Interviewer: The target is a cytoplasmic protein from Salmonella enterica: MRDIVTFSADNAGPEPDGIKIRPCKYAVAQTGYLVSAAEFEFVPLWRFYCLHCDRPVKLVMAQGQEPAHFMHVDNDLSDIAGTCPFVLKA

The starting nanobody, numbered sequentially along its chain, is: QVQLQESGGGLVQSGGSLRLSCAASRNILTFDLMGWYRQAPGNQRELVASIDSLGTTLYVDSVKGRFTISRDIAENTVYLQMNSLNPEDTAVYYCKGSLFDRDRRVSYWGKGTQVTVSS

Backbone model:
């Protein structure tokens, strides 16, 4: 894979104008363990964090042909846009 | 006060090997996740490999089978063994250690070590 995410970030979500969020396959859980989105059968009551920028991410379960992934959920990502590979400036 | 210091970088010919070391000023078990990142000129810093407190490893596809992350807890050191190097591996390599400070995720970075692979 060219990066750790198998999907395009066409689903940029509800983030502010000029920011595009790309999904990712891996995160670190609140336990400190590396996790793959694909290993979960349901969304646990856990917190997950980005491997690159340490910001919170949420687990999104697979739907149709879209595999499970993590997405940034912070309410202000402007300070990491362009430095985190999963938070792009448009 | 946490400090990470990388070493082992240098100039190597294509097909060669290097071993990077990241010495921590504190017990590396205080980090629940350690990793290596690299940044070539004009690019974003990208993940190369990570190792968690259980010893679980993650490698990006471009280095899988060529690079190995490991740690020596007694020496407070994390290693990156890099084999079959090619010019596309040329970058500054950074060590990162992450932990929770109360309810916040916090990372510490080394200053980096240059790896240059000549064709």
């Amino acid at each position: 894979m060219r990066d750790i995410v198998t999907f395009s970030a066409d689903n940029a979500g509800p983030e502010p104008d000029g920011i595009k969020i790309r999904p990712c396959k891996y995160a670190v859980a609140q336990t400190g363990y590396l996790v793959s989105a694909a290993e979960f059968e349901f969304v646990p009551l856990w917190r997950f964090y980005c491997l690159h920028c340490d910001r919170p991410v949420k687990l999104v379960m697979a739907q149709g042909q879209e595999p499970a992934h993590f997405m940034h959920v912070d309410n202000d990502l402007s300070d990491i846009a362009g430095t985190c590979p999963f938070v792009l400036k448009a | 006060q946490v400090q990470l210091q990388e070493s082992g970088g240098g100039l190597v010919q294509s097909g060669g090997s290097l071993r990077l070391s990241c010495a921590a000023s504190r017990n590396i078990l205080t980090f629940d996740l350690m990793g290596w990142y690299r940044q070539a000129p004009g690019n974003q810093r990208e993940l190369v490999a990570s190792i968690d407190s259980l010893g679980t490893t993650l490698y990006v596809d471009s280095v899988k089978g060529r690079f190995t992350i490991s740690r020596d807890i007694a020496e407070n050191t994390v290693y990156l063994q890099m084999n079959s190097l090619n010019p596309e591996d040329t970058a500054v390599y950074y060590c990162k250690g992450s932990l929770f400070d109360r309810d916040r995720r916090v990372s510490y970075w080394g200053k980096g070590t240059q790896v240059t692979v000549s064709s």

Designer: Every structure and binding effect here is a computer prediction, with no laboratory measurement behind it.

Interviewer: The first design mutates L to I at position 54, in CDR2, where leucine rests against target Y33. Does it lose affinity?

Designer: No, predicted affinity is about preserved. Isoleucine also meets Y33, so the change in branching seems unimportant. Binder D61 comes near the like-charged target D3. The starting design remains the incumbent.

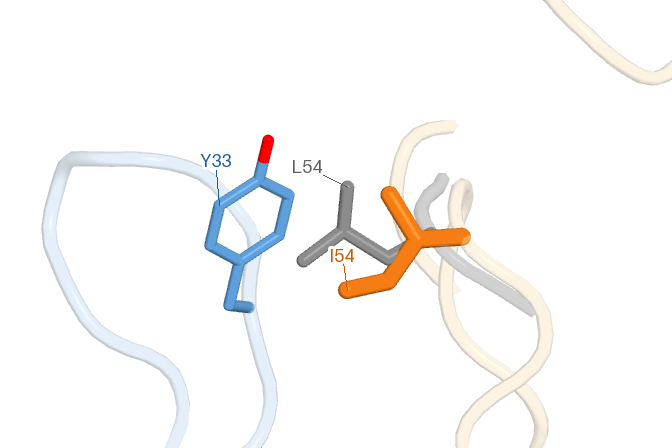
L to I at position 54 beside target Y33, with the old side chain gray, the new one orange and target residues blue. In every panel, a dashed line is a polar contact in that particular model; some don't hold up in repeat predictions, and the text doesn't count them.

Interviewer: Gain, loss or no change from S to D at position 50? This CDR2 serine touches target L34.

Designer: A large predicted loss, with no reliable binding pose. Pressing a carboxylate against leucine probably costs it water without supplying a polar partner.

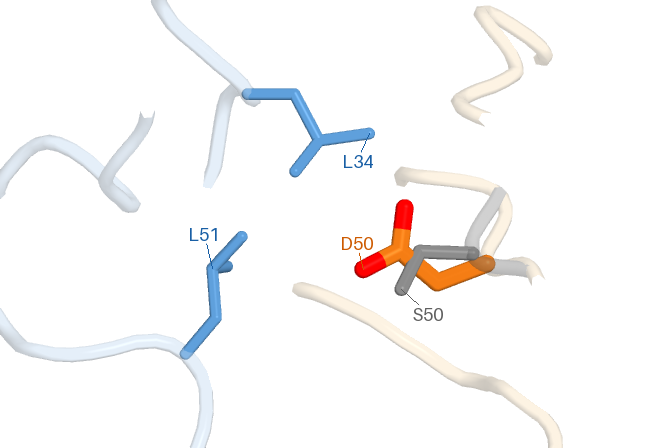
S to D at position 50, overlaid on the incumbent's pose near target L34 and L51.

Interviewer: In CDR3, F100 lies against target Q30 and Y49. Say whether F to I at position 100 raises binding.

Designer: It does, in the prediction, and this becomes the incumbent. Isoleucine keeps Y49 and gives up Q30, while binder D103 gains a backbone hydrogen bond to Y49. The smaller side chain may let the loop settle more favorably.

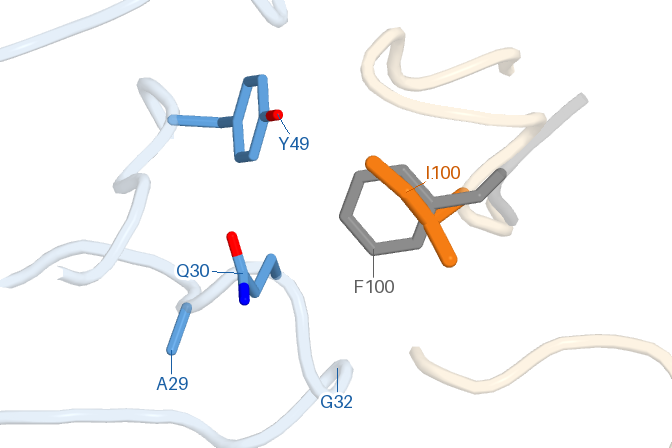
F to I at position 100, with target Q30, G32 and Y49.

Interviewer: Verdict on Y to Q at position 59, a CDR2 residue with no lasting target contact?

Designer: Neutral, as modelled. Glutamine makes no lasting contact either, which probably explains the indifference. The incumbent stays.

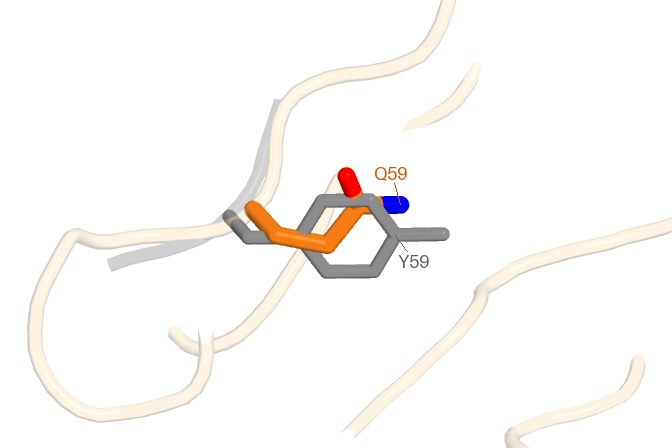
Y to Q at position 59, with no target residue near enough to draw.

Interviewer: R105 in CDR3 lies against target V28, Y49 and D54. Assess whether R to Y at position 105 damages binding.

Designer: It does; predicted binding suffers. Tyrosine touches the same residues, and contacts appear from binder Q44 to target T83 and from binder I100 to target V28 and Q30. But binder D103 loses its backbone hydrogen bond to Y49. Perhaps the rigid ring shifts the loop, so the added contacts don't compensate.

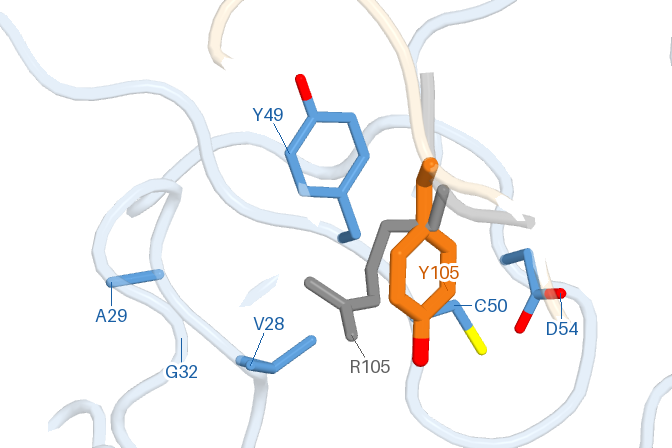
R to Y at position 105, with target V28, Y49 and D54.

Interviewer: Next come L to F at position 33 and L to M at position 58 together. L33 in CDR1 touches target V28 and L34, and L58 in CDR2 touches target Y26 and L34. Does this variant lose affinity?

Designer: Yes, predicted affinity falls sharply, and no dependable pose emerges. Both replacements are hydrophobic, which suggests that shape matters around L34, but this pair alone cannot assign the blame.

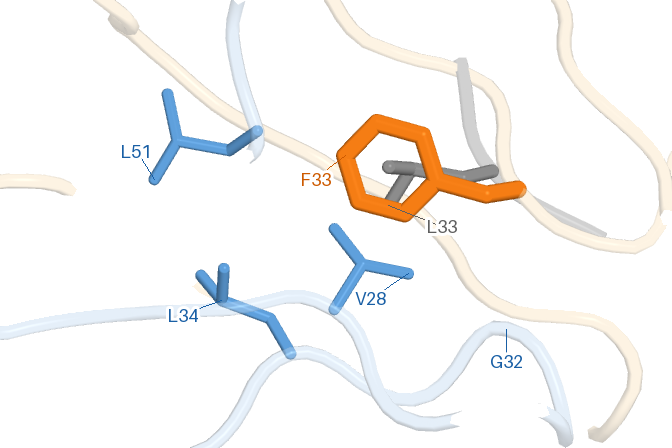
L to F at position 33, one of the paired mutations, with target V28, L34 and L51.

Interviewer: Binder D52, in CDR2, touches target Y33 and L34 and hydrogen bonds to the L34 backbone. Gain, loss or no change from D to T at position 52?

Designer: A heavy computed loss, leaving the pose uncertain. Threonine can form hydrogen bonds, but it probably lacks the reach and geometry of the carboxylate.

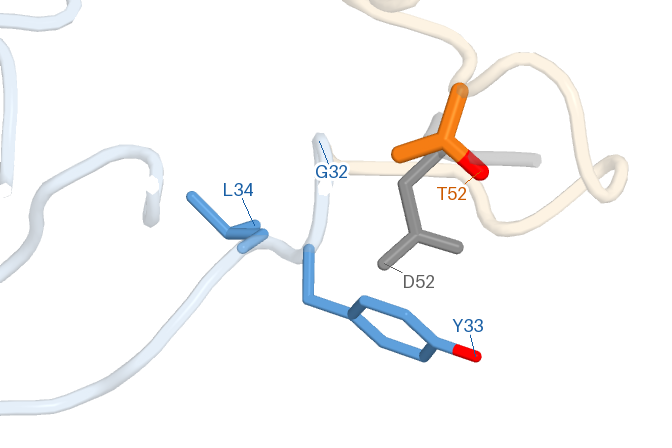
D to T at position 52, with target G32, Y33 and L34.

Interviewer: Say whether L to Q at position 58 raises binding. That is the leucine against target Y26 and L34.

Designer: It doesn't; predicted binding drops steeply, and no convincing pose remains. A polar amide is likely a poor substitute for leucine against an aromatic ring and an aliphatic side chain.

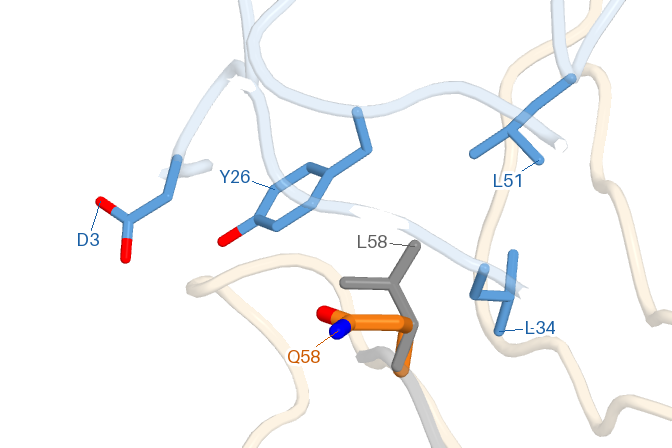
L to Q at position 58, with target Y26, L34 and L51.

Interviewer: Verdict on D to N at position 32 with S to F at position 50? The CDR1 aspartate touches target G32, and the serine touches target L34.

Designer: Strongly detrimental in the prediction, with no trustworthy pose. Phenylalanine could well crowd a space that suits serine, though I can't separate that from removing the charge at position 32.

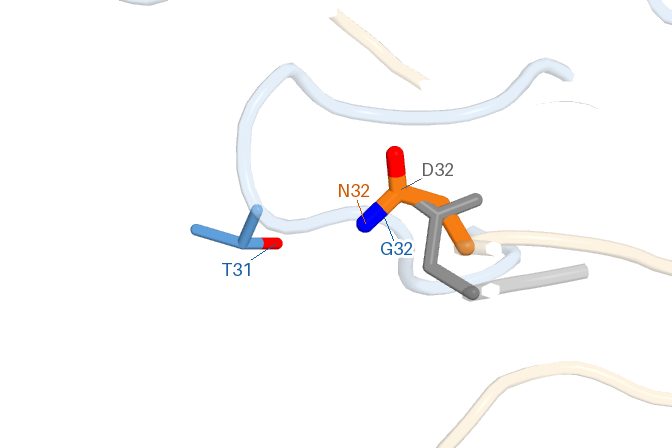
D to N at position 32, one of the paired mutations, with target T31 and G32.

Interviewer: Now L to F at position 33 comes alone, replacing the leucine against target V28 and L34. Assess whether it damages binding.

Designer: It does; modelled binding suffers badly, again without a reliable pose. The ring is probably too bulky here. This mutation suffices to explain the earlier pair's result, so methionine at position 58 remains unjudged.

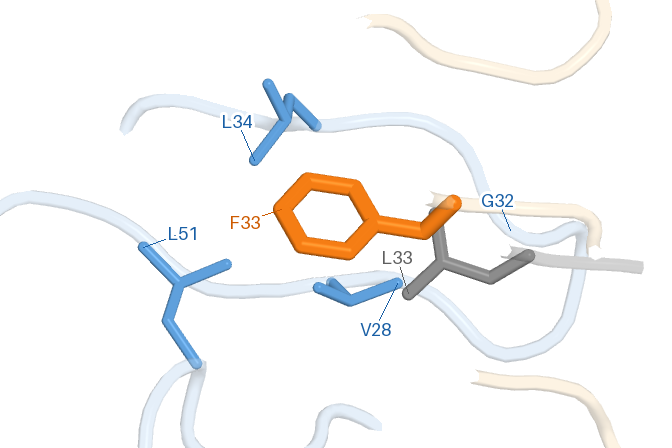
L to F at position 33, with target V28, G32 and L34.

Interviewer: Take S to W at position 53 with R to I at position 105. The CDR2 serine only grazes target Y33, while the arginine meets target V28, Y49 and D54. Is affinity lost?

Designer: Yes, a great deal in the prediction, and the pose is unresolved. Tryptophan adds considerable bulk and isoleucine branches close to the backbone. Either could disturb its loop, and neither is tested alone.

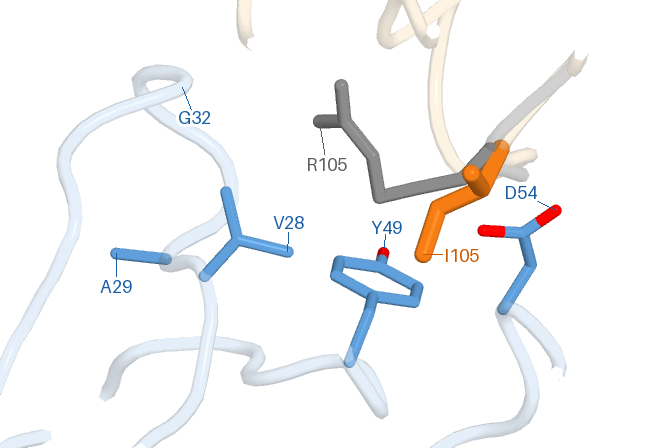
R to I at position 105, one of the paired mutations, overlaid on the incumbent's pose near target V28, Y49 and D54.

Interviewer: S to D at position 50 comes up again, beside target L34, now with I100 in place. Gain, loss or no change?

Designer: Once more a large predicted loss, with no credible pose. The CDR3 improvement apparently cannot offset a charge against this hydrophobic spot.

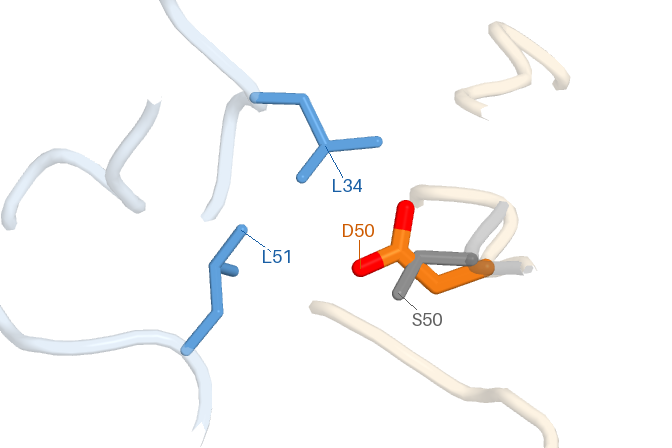
S to D at position 50, overlaid on the incumbent's pose beside target L34 and L51.

Interviewer: Say whether L to I at position 33 with L to S at position 54 raises binding. The first leucine touches target V28 and L34, the second target Y33.

Designer: It doesn't; it lowers predicted binding. Both new residues keep the same partners, so the contacts don't explain the decline or reveal which mutation causes it.

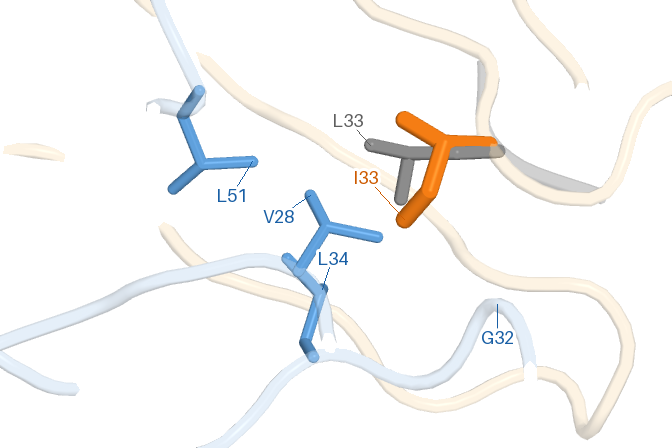
L to I at position 33, one of the paired mutations, with target V28 and L34.

Interviewer: And the verdict on L to I at position 33 alone, against the same target V28 and L34?

Designer: Detrimental, as computed. Isoleucine still reaches both, but its branching presumably fits less well than leucine's. Since this mutation costs something by itself, the serine at position 54 need not be responsible for the previous result.

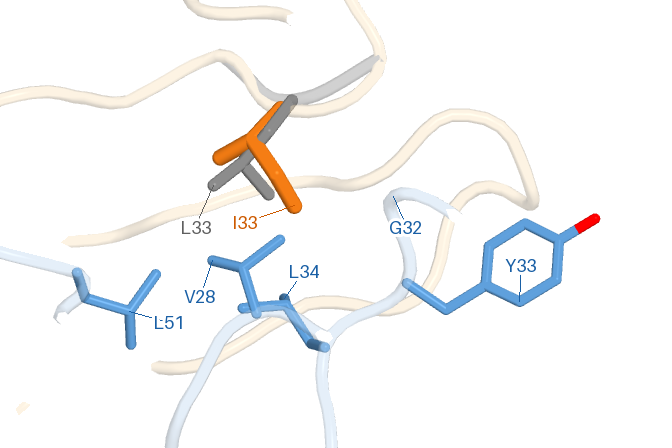
L to I at position 33, with target V28, L34 and L51.

Interviewer: Assess whether L to R at position 54, the leucine on target Y33, damages binding.

Designer: It doesn't; predicted binding improves, and R54 joins I100 in the new incumbent. Arginine keeps the Y33 contact and adds no partner. Its flat, positive end may suit the aromatic ring, or its charge may complement the neighboring binder D52, but both are inferences.

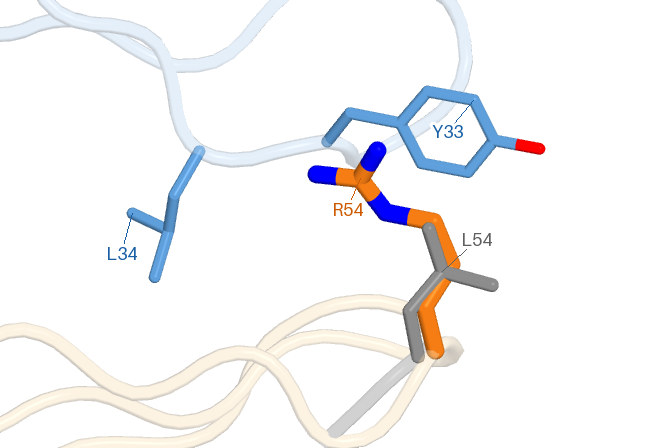
L to R at position 54, with target Y33 and L34.

Interviewer: K96 in CDR3 hydrogen bonds to the backbone of target L51 and forms a salt bridge with target D54. Does K to R at position 96 lose affinity?

Designer: No, expected affinity is about the same, and the incumbent keeps lysine. Arginine preserves both interactions, probably because it is also a long, positive donor. Binder Q44 gains a hydrogen bond to the target T83 backbone, while binder Y37 loses its contact with target H52 and binder L47 its backbone hydrogen bond to that histidine.

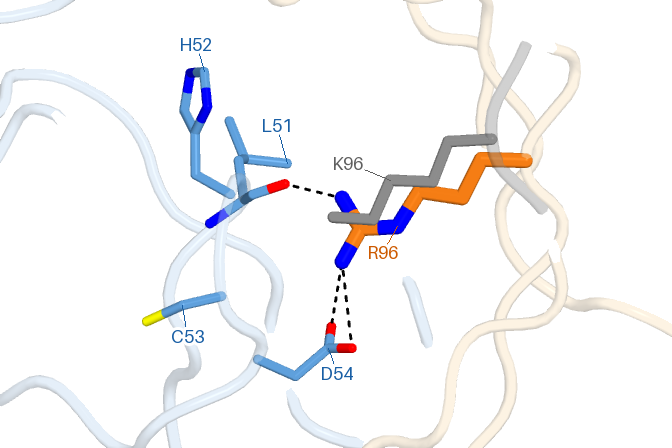
K to R at position 96, with target L51, H52 and D54.

Interviewer: Gain, loss or no change from D to L at position 52? The aspartate meets target Y33 and L34 and bonds to the L34 backbone.

Designer: A severe predicted loss, with no settled pose. Leucine resembles aspartate in outline but cannot accept a hydrogen bond. Taken with the threonine result, that suggests a precisely placed acceptor matters here.

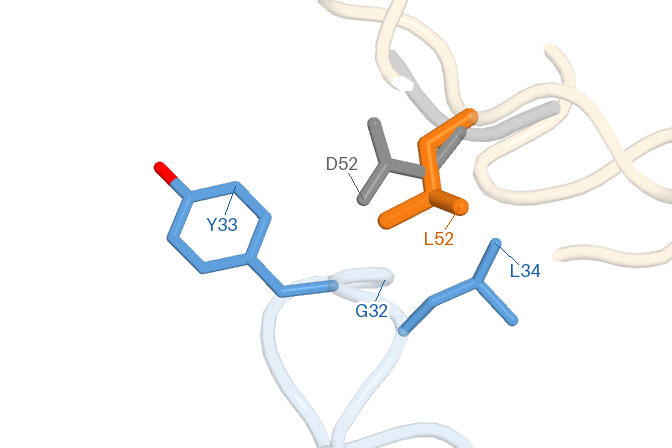
D to L at position 52, overlaid on the incumbent's pose near target Y33 and L34.

Interviewer: Say whether L to R at position 29 with R to L at position 105 raises binding. L29 in CDR1 has no persistent target contact, and R105 touches target V28, Y49 and D54.

Designer: It does, by prediction, and both mutations enter the incumbent. L105 keeps those partners, and R29 makes no lasting contact. Binder I100 gains target Q30 and G32, while binder D32 loses G32 and binder L47 loses its backbone hydrogen bond to target H52. Leucine may suit V28 and Y49, and arginine may suit solvent exposure, but neither can take the credit alone.

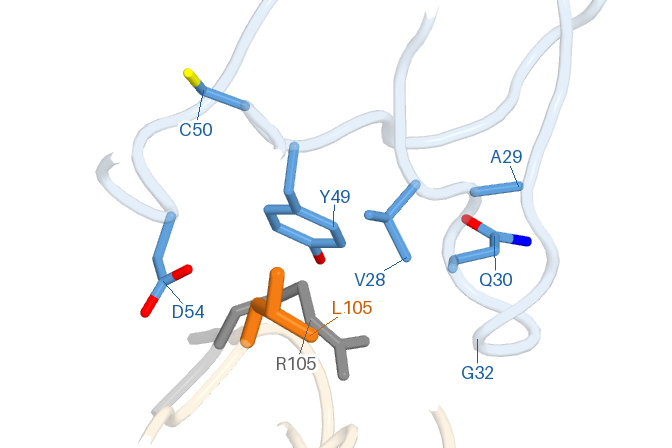
R to L at position 105, one of the paired mutations, with target V28, Y49 and D54.

Interviewer: Verdict on K to V at position 96 with D to Y at position 103? The lysine bonds to the backbone of target L51 and H52 and pairs with target D54. The CDR3 aspartate touches target R47 and makes a backbone hydrogen bond to Y49.

Designer: Very detrimental, as modelled, with no reliable pose. Valine cannot replace lysine's polar interactions, and tyrosine removes a negative charge beside R47. Either or both could be responsible.

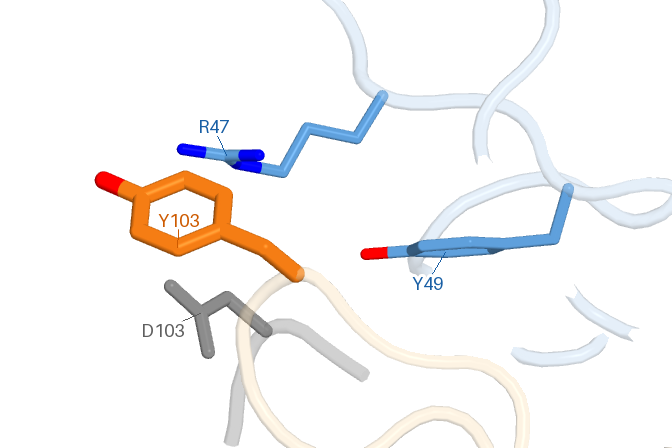
D to Y at position 103, one of the paired mutations, overlaid on the incumbent's pose near target R47 and Y49.

Interviewer: Which design is best overall?

Designer: The incumbent carrying R29, R54, I100 and L105. Its predicted binding is far better than the starting design's, although confidence in its interface is only moderate.

Its sequence is: QVQLQESGGGLVQSGGSLRLSCAASRNIRTFDLMGWYRQAPGNQRELVASIDSRGTTLYVDSVKGRFTISRDIAENTVYLQMNSLNPEDTAVYYCKGSLIDRDRLVSYWGKGTQVTVSS

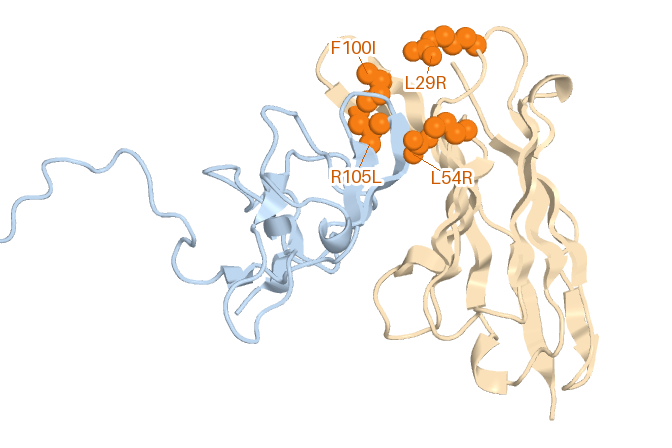
The whole final complex, with the target pale blue, the binder pale orange and side chains differing from the start as orange spheres.

Interviewer: What does this target want from a binder?

Designer: The predictions favor a close fit around target L34, which sits in a strand. That means binder leucines at positions 33 and 58, a small, uncharged serine at 50, and aspartate at 52 to bond to the target backbone. Beside target Y33, they prefer arginine to leucine or isoleucine at binder position 54.

Around target Y49, they favor medium-sized aliphatic side chains in CDR3: isoleucine at 100 and leucine at 105, the latter supported only alongside R29. At binder position 96, lysine or arginine serves the target L51 backbone and D54. Binder D103 and S107 and framework residues Y37, Q44 and R45 also make contacts, though none is mutated alone.

They disfavor phenylalanine or isoleucine at binder position 33, aspartate at 50, threonine or leucine at 52, glutamine at 58 and tyrosine at 105. Above all, they favor leaving the residues around target L34 intact, since even similar side chains can cost predicted binding there.